Mutating a nanobody against a bacterial LytTR-type domain

The target was a bacterial HTH LytTR-type domain-containing protein.

Target sequence: MGNVLDIPRAPVTTVTGLRPRVHRRPRVSRVVARRNKSLVFLDPKKIWAFEAADRLTFVHSREGRFAIDLSLAAIEASFGRALFRVHRNWVVNLAYVKELERVMGGTSLTIGGDLERGEQTIRAPVSHDRAKALRNVLLKNATGLRNL

Starting nanobody, numbered sequentially along the chain: QVQLVESGGGLVQAGGSLRLSCAVSGRTFVIGNVGWFRQAPGKEREFVATINVDKGTTLYADSVKGRFTISRDTAKNMVFLQMNSLKIEDTALYYCAVSNYSILSTDNVDYFYSYWGQGTQVTVSS

All structures and binding changes were predicted by computer, not measured in the lab.

The first design combined I103R+Y111N in the binder's CDR3. I103 had packed against target E119 and Q120, while Y111 had touched R35 and F66 and hydrogen-bonded to N36 and the R65 backbone. The predicted outcome was improved engagement, and this design became the template for further mutation. R103 kept a backbone hydrogen bond to Q120, and N111 lost the N36 bond but held the rest. This comparison alone could not assign the credit.

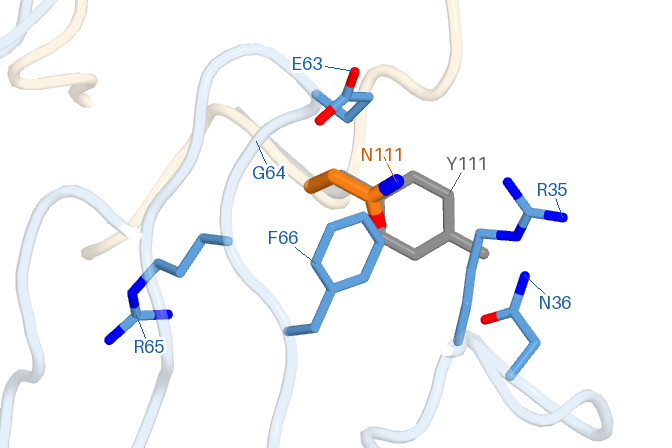
Y111N, with the old side chain gray, the new one orange and target residues, including R35, N36, R65 and F66, blue. These views use one predicted model apiece and draw its polar contacts as dashes; the text counts only contacts that most of the models share.

Next came Y101R+Y115W, also in CDR3. Y101 had nestled among target H60, G64, Q120 and I122, hydrogen-bonding to H60 and nearby backbone, whereas Y115 had only grazed E51. In a word, the prediction was worse. R101 still reached the target's backbone but lost H60, and W115 found no stable partner. Losing the tyrosine's fit may have mattered, though either mutation could have been responsible.

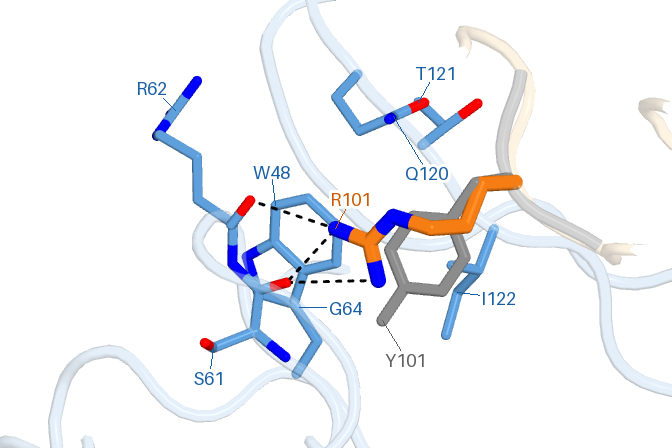
Y101R beside target S61, R62, G64, Q120 and I122.

N111G removed a side chain that lay against target R35 and F66, at a position paired backbone to backbone with R65. The variant was predicted to be a far worse binder than the template. No reliable bound arrangement emerged. Glycine offers no side chain for packing and makes a loop more flexible, which may have undermined the pairing.

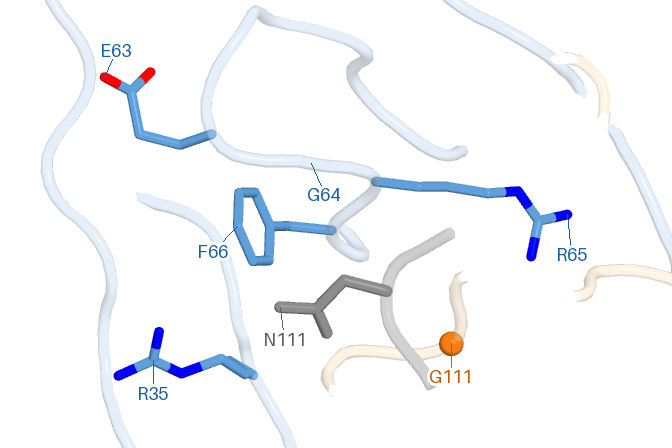
N111G with target R35, R65 and F66.

Y101H put a smaller ring in place of the tyrosine that bonded to target H60 and packed on Q120 and I122. This design was predicted to perform far worse than the template. Its position on the target was too uncertain to read contacts from, but histidine plausibly lacked the reach to fill the site and make the same hydrogen bonds.

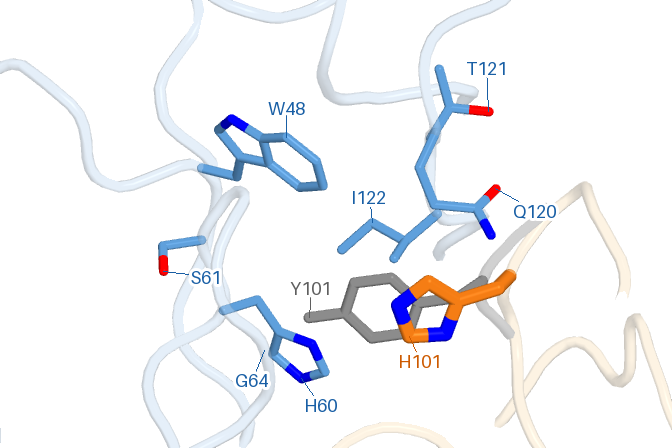
Y101H with target H60, G64, Q120 and I122.

S114Q lengthened a CDR3 residue that both touched and hydrogen-bonded to target R65. When it was introduced, predicted binding declined. Q114 still lay against R65 but made no hydrogen bond, suggesting that the shorter serine placed its polar group better.

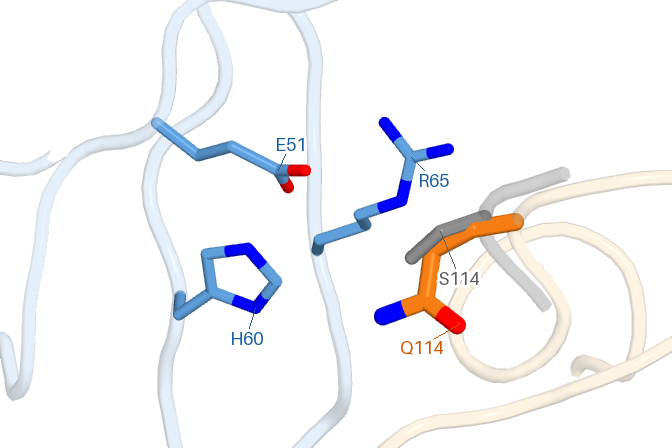
S114Q near target E51, H60 and R65.

In CDR1, I31D altered a residue whose backbone hydrogen-bonded to target R123. The computed outcome was a loss. D31 gained a salt bridge to R123 and a hydrogen bond to S108, but the backbone bond disappeared. Isoleucine may have held the loop in a shape worth more than the new polar contacts.

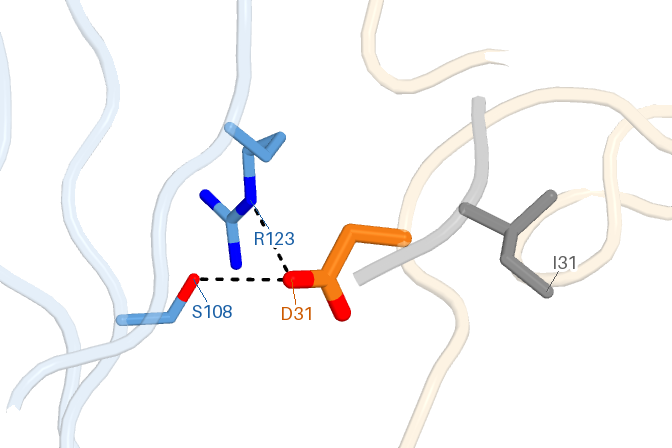
I31D beside target S108 and R123.

N111Y restored the original tyrosine where asparagine had touched target R35 and F66 and paired with the R65 backbone. The prediction was neutral, and the template kept N111. Y111 recovered the bond to N36, and binder N100 picked up target W90, to no clear benefit. Since the two residues served about equally, I103R probably accounted for the first design's gain.

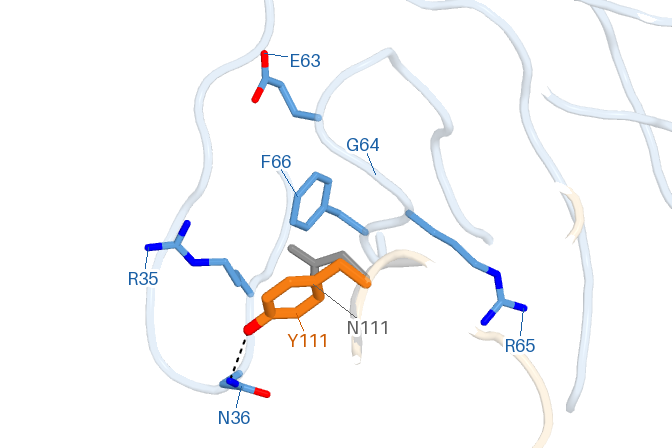
N111Y with target R35, N36, R65 and F66.

I31N placed a neutral polar residue at the position whose backbone bonded to target R123. The variant was modelled as a worse binder than the template. N31 hardly reached R123. As aspartate had also fallen short, the likely problem was losing the branched, hydrophobic isoleucine, whatever the replacement's charge.

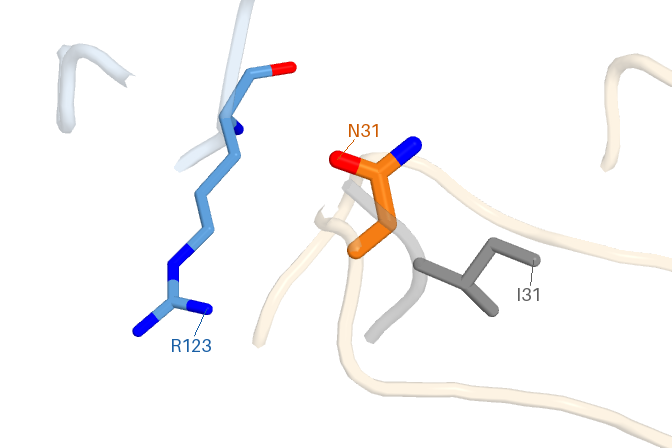
I31N next to target R123.

G32Q added a side chain at a CDR1 position with no persistent target contact. This design was predicted to outperform the template and replaced it. Q32 hydrogen-bonded to target T121 and packed against R123, while binder Y101 traded a bond to the S61 backbone for one to that of R65. Glutamine apparently filled unused space along the target strand.

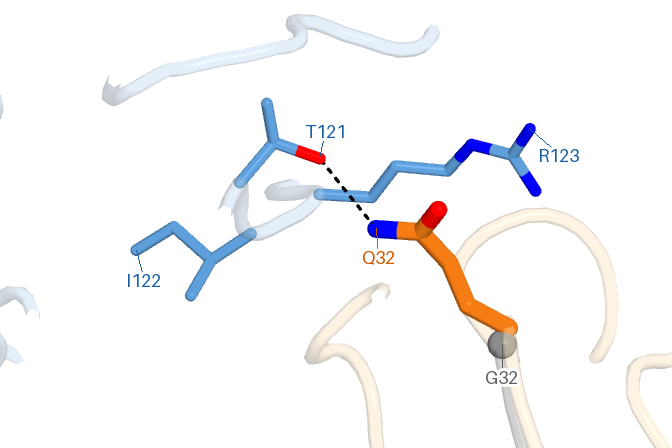
G32Q alongside target T121, I122 and R123.

Q32E gave a negative charge to the residue now contacting target T121 and R123. With this mutation, predicted binding declined. E32 formed a salt bridge with R123 but lost the T121 bond, and binder R27 and F29 shed some packing. Glutamine's amide can donate a hydrogen bond and a carboxylate cannot, which may have outweighed the charge pairing.

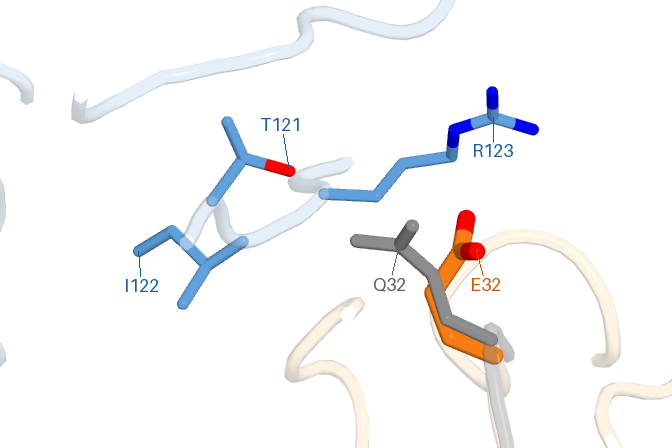
Q32E alongside target T121, I122 and R123.

Y101F removed the hydroxyl from the tyrosine that bonded to target H60 and the G64 and R65 backbone. The predicted outcome was a loss. F101 still packed against G64, Q120 and I122, but those hydrogen bonds vanished and some CDR1 packing slipped. The site seemed to need the hydroxyl as well as the ring.

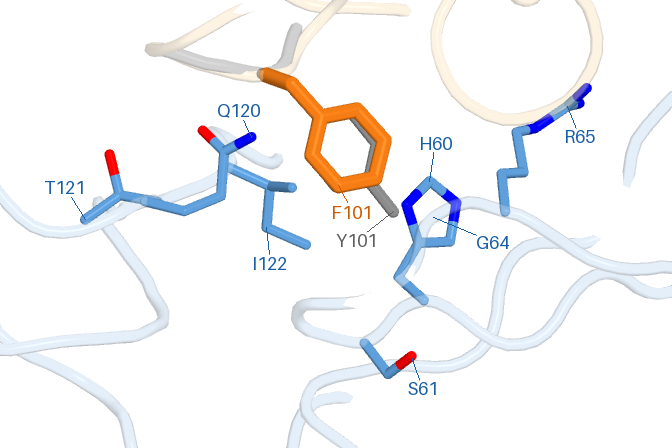
Y101F among target H60, G64, R65, Q120 and I122.

F29M+Y101I replaced aromatic residues in both CDR1 and CDR3. F29 had covered target V103, G105 to S108, and P125, while Y101 had occupied its site by H60. In short, the prediction was far worse. The complex could not be modelled with confidence. Earlier results made Y101I a likely culprit, but the effect of F29M was not isolated.

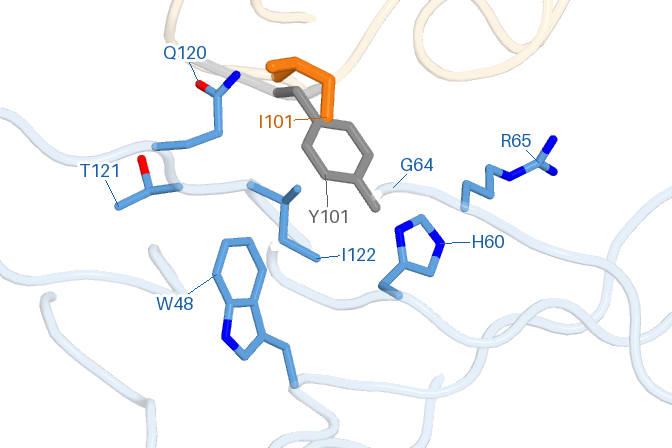
Y101I with target H60, G64, Q120 and I122.

S102D changed a CDR3 serine that hydrogen-bonded to target Q120 and T121 through both backbone and side chain. The variant was expected to bind less well than the template. D102 kept only the backbone bonds, and CDR1 packing thinned. A small hydroxyl probably suited this close approach better than a charged group near target E119.

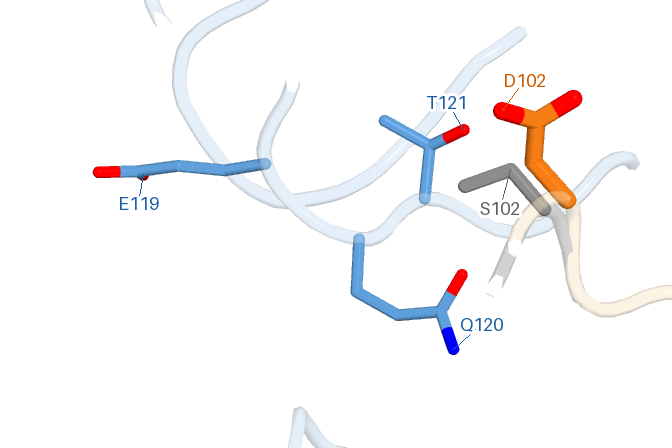
S102D beside target E119, Q120 and T121.

N100Q extended a CDR3 residue that had hydrogen-bonded to the backbone of target R123. This design was predicted to perform better and became the template. Q100 bonded instead to target E51 and R65, while binder F29 left V103 and G105 for R123 and A124, gaining a backbone bond to R123. The longer amide apparently bridged oppositely charged residues while CDR1 took over its former partner.

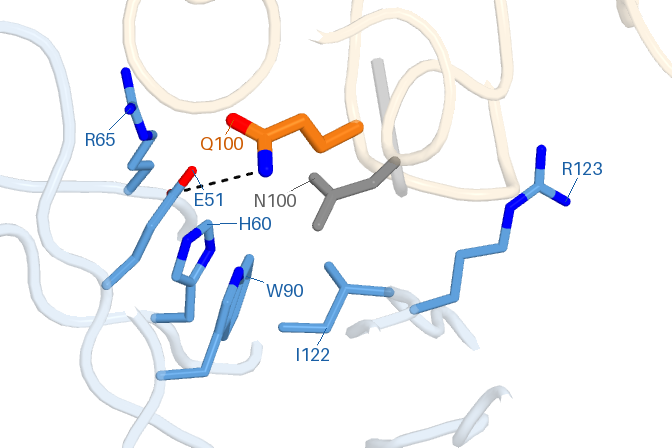
N100Q with target E51, R65 and R123.

N111S shortened a residue that by then bonded to the backbone of target E63 and R65 and touched F66. Predicted binding held steady, so the template was unchanged. S111 kept the R65 pairing and the F66 contact, although the E63 bond and binder Y115's packing on R65 were lost. Backbone pairing seemed to matter more here than side-chain size, provided the residue was not glycine.

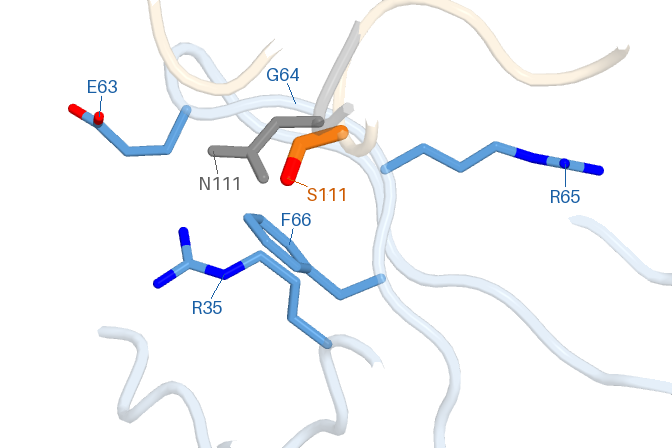
N111S with target E63, R65 and F66.

The best design carried G32Q+N100Q+I103R+Y111N. It was predicted to bind far better than the starting nanobody, with a confidently modelled interface.

Final sequence: QVQLVESGGGLVQAGGSLRLSCAVSGRTFVIQNVGWFRQAPGKEREFVATINVDKGTTLYADSVKGRFTISRDTAKNMVFLQMNSLKIEDTALYYCAVSQYSRLSTDNVDNFYSYWGQGTQVTVSS

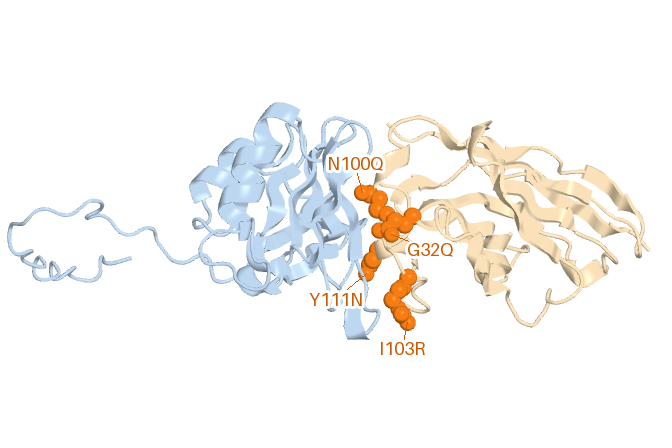
The final complex, with the target pale blue, the binder pale orange and the mutated side chains as orange spheres.

Overall, the predictions favored a binder that gripped two stretches of the target, Q120 to P125 and H60 to F66, with backbone hydrogen bonds and well-fitted side chains. Binder position 101 lay between them and needed tyrosine, apparently for both ring and hydroxyl. Serine was preferred at 102, against target Q120 and T121, and at 114, beside R65. Glutamine suited 32, reaching T121, and 100, reaching E51 and R65. Arginine was probably helpful at 103, near E119 and Q120. In CDR1, isoleucine was preferred at 31, and F29 supplied packing around P125, though it was never tested alone. Position 111 accepted tyrosine, asparagine or serine.

The predictions argued against replacing Y101, placing glycine at 111, or putting acidic residues at 31, 32 or 102. Even a new salt bridge to target R123 did not compensate when an existing hydrogen bond was lost.